Engineer: The target is a bacterial hemerythrin-like domain-containing protein, or possibly one domain of it, and the binder is a nanobody.

Target sequence: MAKSDMFRNQHKELLDLVGKITPLLNPQAAKDKSADIRAALTGLAGKITMHLQVEDTVLYVKMLADPKAKATAERFQREMGGIKTALTGYLGKYATPAAIAANPASFIADTQGIIKALGERIKKEESELYALFDTL

Starting nanobody: QVQLQESGGGLVQPGGSLRLSCAASGFRFILLDFRWYRQAPGEEREFVAFIEFIGLSINYADSVKGRFTISRDNGKNTLYLQMNSLKPEDTAVYFCVAEIDEDRQSWGQGTQVTVSS

Here is the predicted structure of the unmutated complex.
């Protein structure tokens, strides 16, 4: 059992929620299922918030204190700042079912961009950050 | 390392159909980008189709557009290529390729598709 297993399981939960959103990324669903989509976005945002909090209080506390891991941890924290800003703006733009239904094309494109950023971040965390953490 | 196993190749008549499968393991499947490539004897490998991680985007080579469909089943960790309206020019070894990123690719062993009368 690797030290990072809890964080990797949280990633699985995030990706499961993403998997429920992606079939809804079409103009018809954006109009007809905007309330279901909005609820799914709330669940995703909550999971991300909890995941980041656990990383900050457990993973980063340890890695920033270890000379072998500090530089990597600082880089990953800086990169996450940009993702947090993008996610906050996105959730504000699509804060209601009506906002989603009003601009289906924008909603689809923006959501694909957020999902791509999250997926790329998760790839880097699992292949680099967590791998290093497991050695400490 | 991502491990890939293609299957579903074979001999088919012109106008026929085949479905190729590619089972993947060794990395979280939903986060992999996938490509199909093909190589006919004496020719260079040719891009056929691409599907981005999760299923975010799909692209095809012009020569197969409208006839081939790439898809993924993230629950079964399996990539598919549905090939319809097959032509003799589609005869080749077909490879699935998994990418974590630009620098980390894994190739399958390939499966032969032969379109002949």
């Amino acid at each position: 059992m690797a030290k990072s297993d809890m964080f990797r399981n949280q990633h699985k939960e995030l990706l499961d929620l993403v998997g429920k959103i992606t079939p809804l990324l079409n103009p018809q669903a954006a109009k007809d299922k905007s309330a279901d989509i909005r609820a799914a976005l709330t669940g995703l945002a909550g999971k991300i918030t909890m995941h980041l909090q656990v990383e900050d209080t457990v993973l980063y506390v340890k890695m920033l204190a270890d000379p072998k891991a500090k530089a990597t941890a600082e880089r990953f924290q800086r990169e996450m700042g940009g993702i947090k800003t993008a996610l906050t703006g996105y959730l504000g733009k699509y804060a209601t079912p009506a906002a989603i239904a009003a601009n289906p094309a924008s909603f689809i494109a923006d959501t694909q961009g957020i999902i791509k950023a999250l997926g790329e971040r998760i790839k880097k965390e699992e292949s680099e950050l967590y791998a290093l953490f497991d050695t400490l | 390392q991502v491990q890939l196993q293609e299957s579903g190749g074979g001999l088919v008549q012109p106008g026929g159909s085949l479905r190729l499968s590619c089972a993947a393991s060794g990395f979280r499947f939903i986060l992999l980008d996938f490509r199909w490539y093909r190589q006919a004897p004496g020719e260079e490998r040719e891009f056929v189709a691409f599907i981005e991680f999760i299923g975010l985007s799909i692209n095809y080579a012009d020569s197969v557009k409208g006839r081939f469909t790439i898809s993924r089943d993230n629950g079964k960790n399996t990539l598919y290529l549905q090939m319809n309206s097959l032509k003799p020019e589609d005869t080749a070894v077909y490879f699935c390729v998994a990418e974590i990123d630009e620098d980390r690719q894994s190739w399958g062993q390939g499966t032969q598709v032969t379109v002949s009368s």

Where is the site?

Analyst: It lies on target helices, spanning R8 to T22 and Q112 to S127. In the nanobody, numbered sequentially along its chain, CDR1 residues R28, I30 and L31 gather around the target's L15. CDR2 contributes E52, F53, I54 and L56, with E52 forming a salt bridge to the target's K116. The backbone of I100, in CDR3, hydrogen-bonds to the target's K123. All structures and outcomes here, whether gains, losses or no change, are computed rather than measured.

Engineer: What happens with F27Y in CDR1 and L56A in CDR2 together?

Analyst: This variant is expected to be a stronger binder and becomes the best design so far. F27 has no lasting target contact, while tyrosine just grazes the target's K123. L56 rests against the target's Q112, I115 and K116, but alanine only brushes Q112, and the binder's I54 loses touch with V18. These contacts do not explain the gain, and neither substitution can take sole credit.

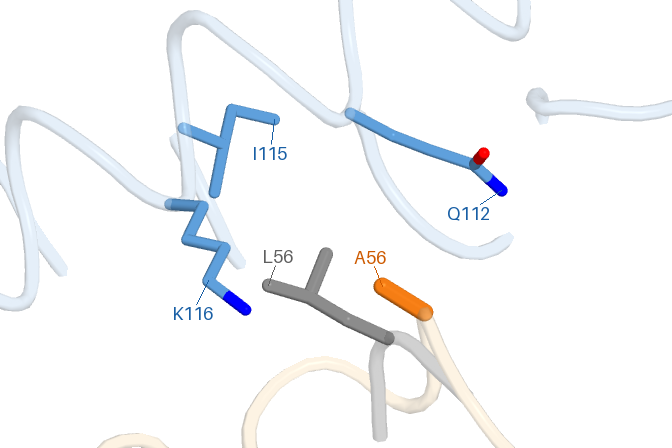
L56A is shown near Q112, I115 and K116, with the old side chain gray, the new one orange and target residues blue. Only one of the repeated predictions is pictured each time, with dashes for its possible hydrogen bonds; only those that persist from model to model count as bonds in the text.

Engineer: With those in place, what about F53M in CDR2?

Analyst: It is predicted to be harmless but no improvement, so F53 stays. Phenylalanine lies against the target's K116 and G119, and flexible methionine also reaches E120 and K123. The binder's I54 regains V18, and the A56 backbone hydrogen-bonds to Q112. Either hydrophobic side chain seems adequate here, and extra contacts need not raise predicted affinity.

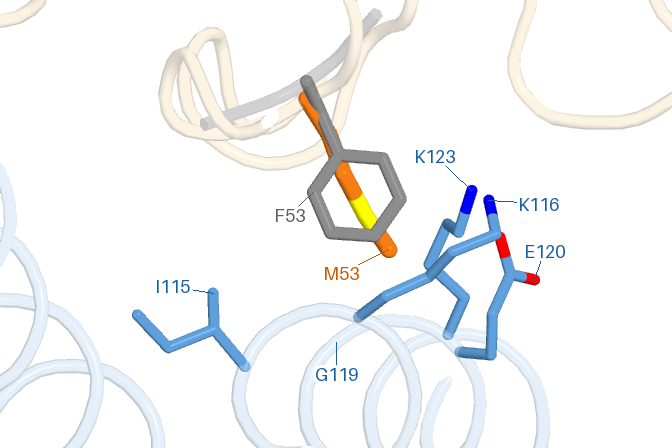
F53M is shown with target residues K116, G119, E120 and K123.

Engineer: How does R28E in CDR1 fare?

Analyst: Predicted affinity is lower, so arginine stays. R28 forms a salt bridge with the target's E126, hydrogen-bonds to the R8 backbone and touches L15. Glutamate keeps L15 but pairs with K12 instead, while the binder's I54 picks up K116. The new salt bridge apparently cannot make up for the lost bonds, perhaps because it leaves a negative charge near E126.

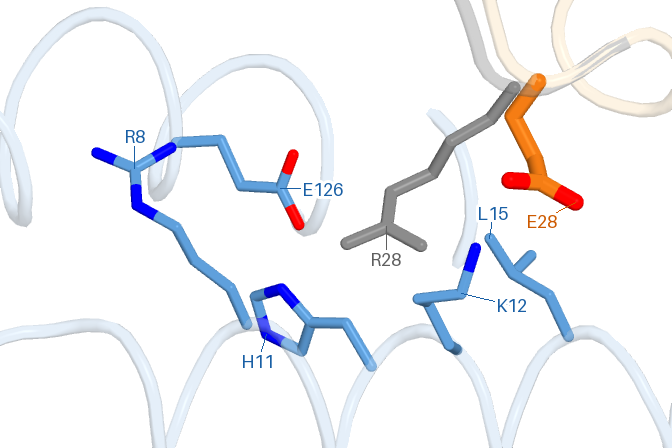
R28E is shown with target residues R8, K12, L15 and E126.

Engineer: And L31V, in the same loop?

Analyst: That is a large predicted loss, and it is dropped. Leucine sits among the target's L15, G119, I122 and K123, with its backbone hydrogen-bonded to K123. The valine variant has no reliable modelled placement, so its contacts are unknown. Valine is shorter and branches closer to the backbone, so it may fail to fill this hydrophobic spot.

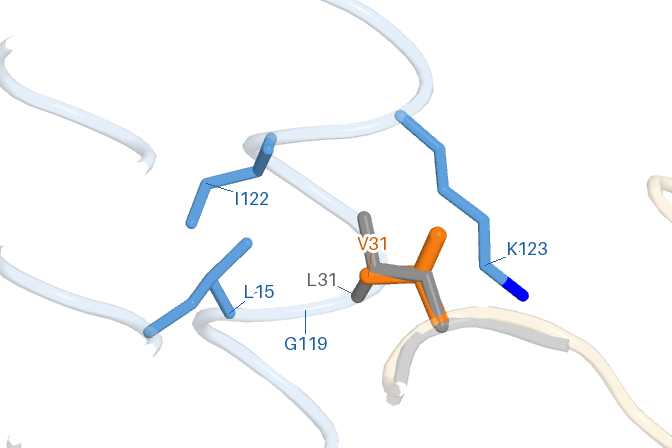
L31V is laid onto the earlier design's pose, with target residues L15, G119, I122 and K123.

Engineer: What does Y27K do?

Analyst: The variant is expected to be a much weaker binder, and Y27 is kept. Tyrosine only skims the target's K123, yet with lysine the complex cannot be modelled with confidence. So light a contact does not explain the result. The ring may support the shape of CDR1, or a positive charge may be unwelcome near the target's lysines.

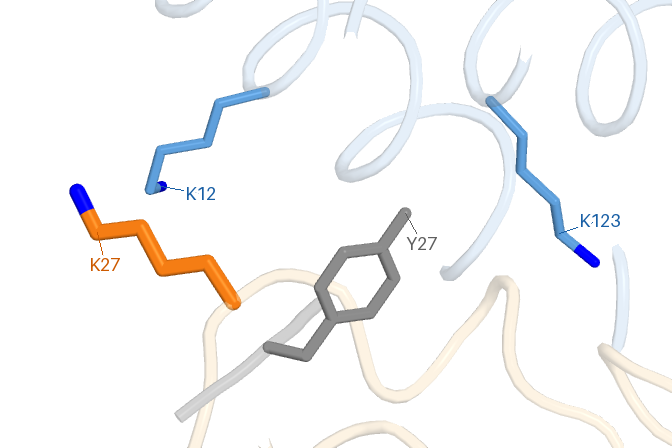
Y27K is laid onto the earlier design's pose, with target residues K12 and K123.

Engineer: What about R28Y?

Analyst: It is predicted to be helpful, and this becomes the best design so far. Arginine's salt bridge to the target's E126 and its bond to the R8 backbone disappear. Tyrosine lies against K12, L15 and E126 and hydrogen-bonds to E126. A ring that covers nonpolar surface while keeping a polar link to E126 seems to suit this patch better than a charge.

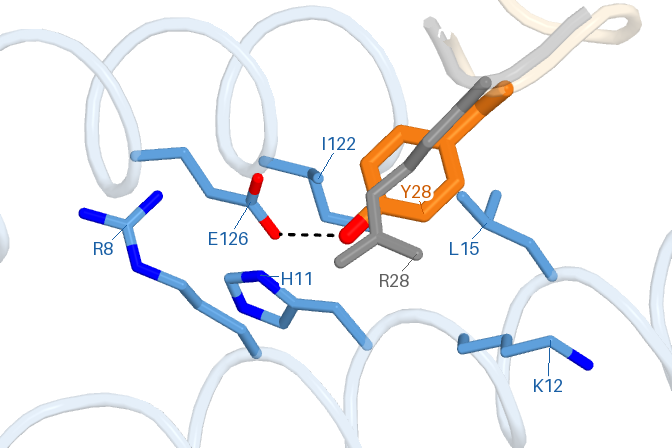
R28Y is shown with target residues R8, K12, L15 and E126.

Engineer: Suppose Y28R is combined with I54Q in CDR2?

Analyst: Predicted affinity is far lower, so neither is kept. Arginine recovers its bonds to the target's R8 and E126 but lacks tyrosine's packing against K12 and L15. Position 54 moves from the target's Q112 and I115 to V18, with a backbone hydrogen bond to T22. The nanobody shifts: its I30 loses V18, L31 loses G119, and F53 trades K116 for L15 and I115. Giving up tyrosine probably accounts for part of the loss, but glutamine's share is not isolated.

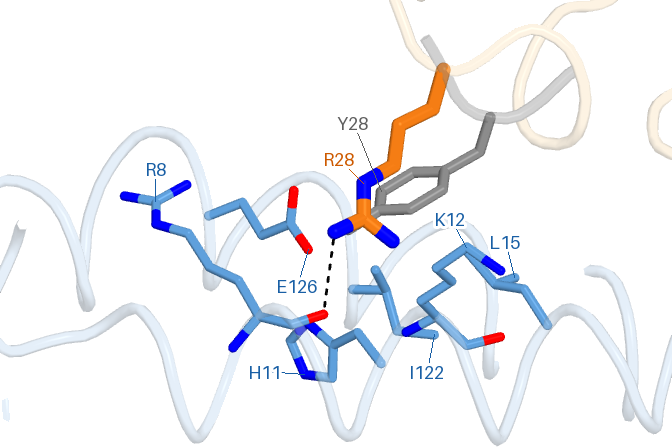
Y28R is shown with target residues R8, K12, L15 and E126.

Engineer: How about L31V alongside E52D in CDR2?

Analyst: The pair is predicted to be very harmful and is set aside. The earlier design has L31 in its hydrophobic spot and E52 paired with the target's K116, whereas this variant has no dependable pose. Aspartate keeps the charge with less reach, but L31V alone already gives a large predicted loss, so E52D cannot be judged.

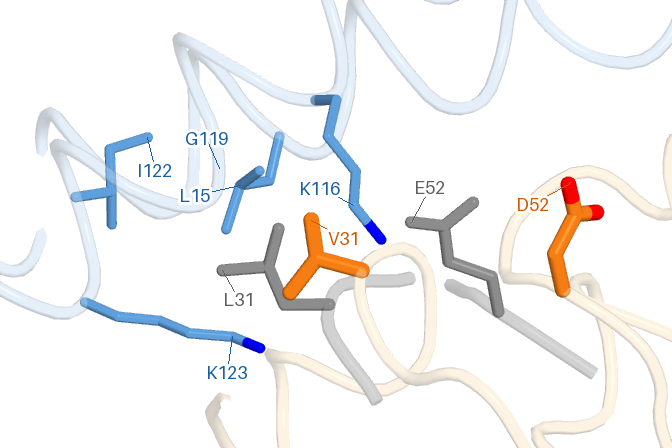
L31V and E52D are shown with target residues L15, K116, G119, I122 and K123.

Engineer: And Y27D with L31I?

Analyst: Together they give a large predicted loss, so Y27 and L31 remain. Aspartate swaps tyrosine's faint contact with the target's K123 for a salt bridge with K12. Isoleucine keeps L15, G119 and the K123 contacts but misses I122, while the binder's I30 gains T22. Losing either the ring or the reach to I122 could be responsible.

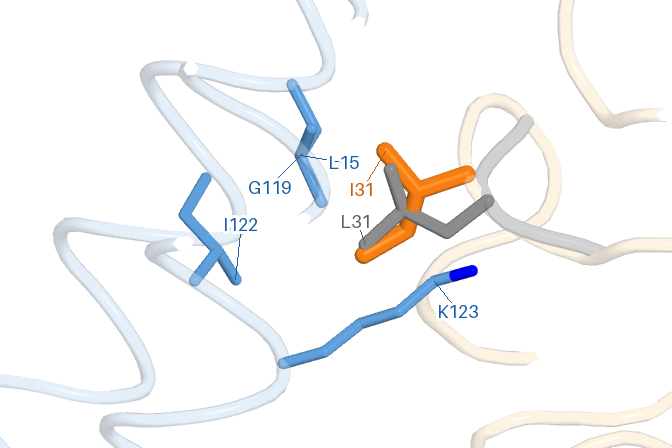
L31I is shown with target residues L15, G119, I122 and K123.

Engineer: What is the effect of A56S in CDR2?

Analyst: Predicted affinity is about the same, and alanine stays. Both side chains make only glancing contact with the target's Q112. The added hydroxyl finds no hydrogen-bond partner on the target, which suggests that either small residue will do.

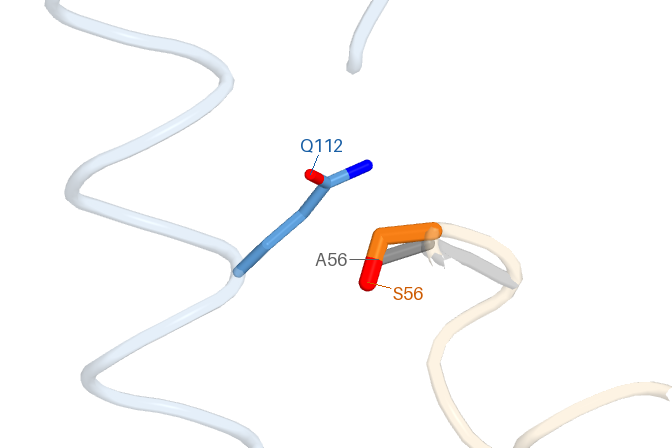
A56S is shown beside target residue Q112.

Engineer: What if L31Q is paired with A56L?

Analyst: This is expected to be a far weaker binder, and both substitutions are discarded. No trustworthy pose emerges. Glutamine brings a polar amide where leucine meets the target's L15 and I122, and A56L restores bulk near Q112. The starting design accommodates L56, so glutamine is the likelier cause, though the pair cannot establish that.

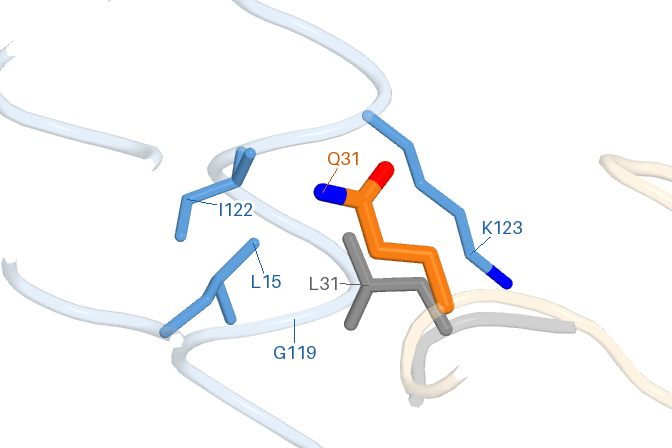
L31Q is laid onto the earlier design's pose, with target residues L15, G119, I122 and K123.

Engineer: And L31E by itself?

Analyst: It is predicted to be severely harmful, so leucine stays. The variant's placement is too uncertain to describe. Although the target's K123 is nearby, glutamate would replace leucine's hydrophobic contact with L15 and I122, and burying a charge there is probably costly.

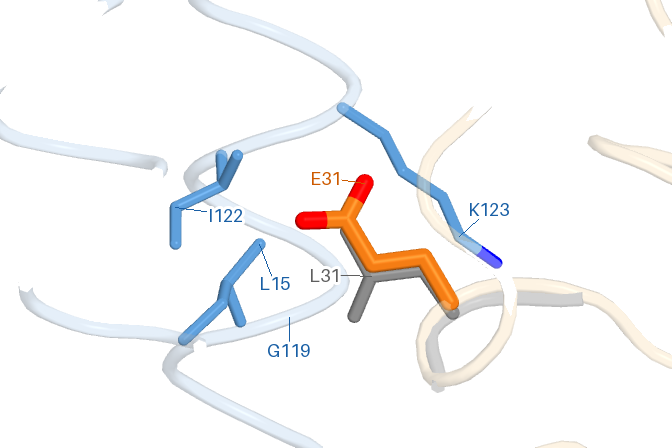
L31E is laid onto the earlier design's pose, with target residues L15, G119, I122 and K123.

Engineer: How do I30P in CDR1 and E52H in CDR2 fare together?

Analyst: Predicted affinity is much lower, and neither is carried forward. I30 normally covers the target's L15 and V18, and E52 pairs with K116, but this variant has no convincing binding position. Proline could distort the loop, while histidine removes the negative charge facing K116. Either might be enough.

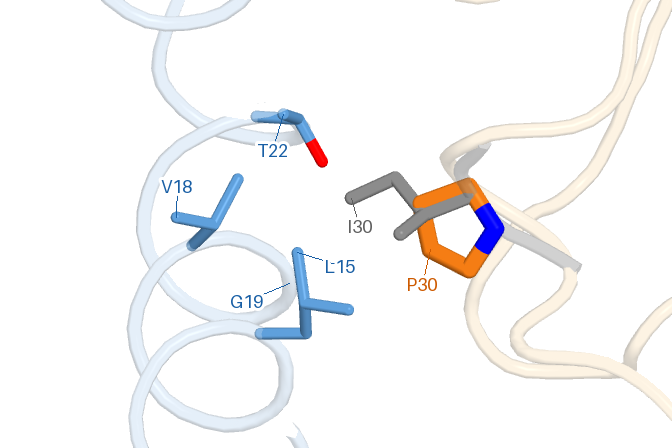
I30P is laid onto the earlier design's pose, with target residues L15, V18, G19 and T22.

Engineer: What about Y28H?

Analyst: The substitution is predicted to be harmless, without a gain, so tyrosine remains. Histidine loses contact with the target's K12 but still lies against L15 and E126 and hydrogen-bonds to E126. The shared ring and hydrogen bond therefore seem to matter more than reaching K12.

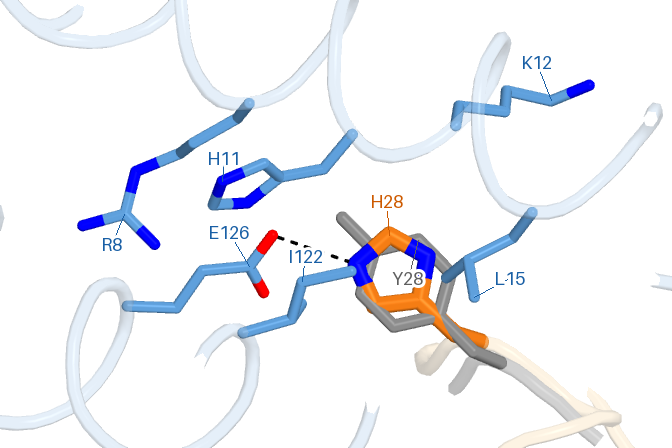
Y28H is shown with target residues K12, L15 and E126.

Engineer: And I54A in CDR2?

Analyst: That is a predicted gain, and it is kept. Isoleucine touches the target's Q112 and I115, whereas alanine meets I115 and K116. The binder's F53 gains I115 and E120, and the G55 backbone hydrogen-bonds to Q112. Removing bulk plausibly lets the loop settle closer to the helix.

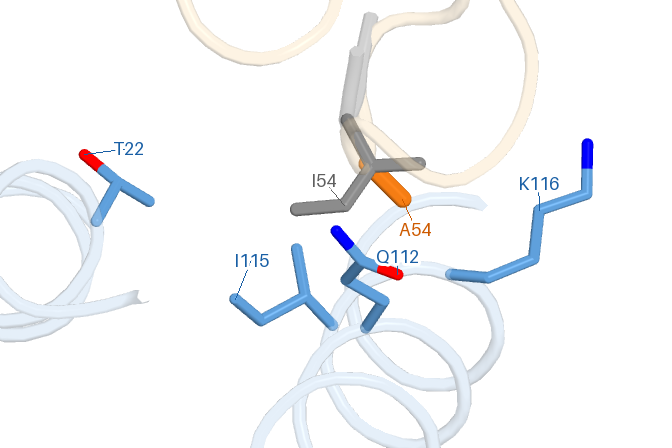
I54A is shown with target residues Q112, I115 and K116.

Engineer: Which design comes out best overall?

Analyst: The one carrying F27Y, R28Y, I54A and L56A. It is expected to be a far stronger binder than the start, and its interface is modelled with confidence.

Final nanobody: QVQLQESGGGLVQPGGSLRLSCAASGYYFILLDFRWYRQAPGEEREFVAFIEFAGASINYADSVKGRFTISRDNGKNTLYLQMNSLKPEDTAVYFCVAEIDEDRQSWGQGTQVTVSS

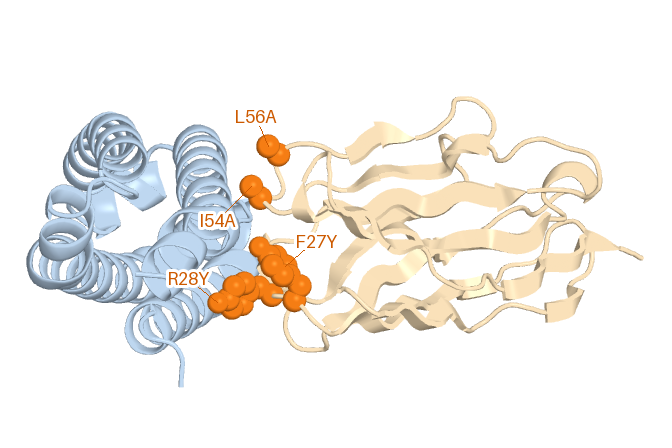
The whole final complex shows the target in pale blue and the binder in pale orange, with side chains that differ from the start as orange spheres.

Engineer: So what does this target want from a binder?

Analyst: In CDR1, the predictions favor leucine at 31, filling the space by the target's L15, G119, I122 and K123. Position 28 suits a ring that hydrogen-bonds to the target's E126, either tyrosine or histidine. Tyrosine is favored at 27 despite little contact, and hydrophobic I30 covers the target's L15 and V18.

In CDR2, they favor phenylalanine or methionine at 53, alanine at 54, and alanine or serine at 56. The binder's E52 pairs with K116, and its I100 backbone bonds to K123, though neither position is tested alone.

The predictions argue against valine or glutamate at 31, glutamate at 28 and lysine at 27. More tentatively, since the evidence comes from paired substitutions, they discourage isoleucine or glutamine at 31, aspartate at 27, proline at 30, histidine at 52 and glutamine at 54.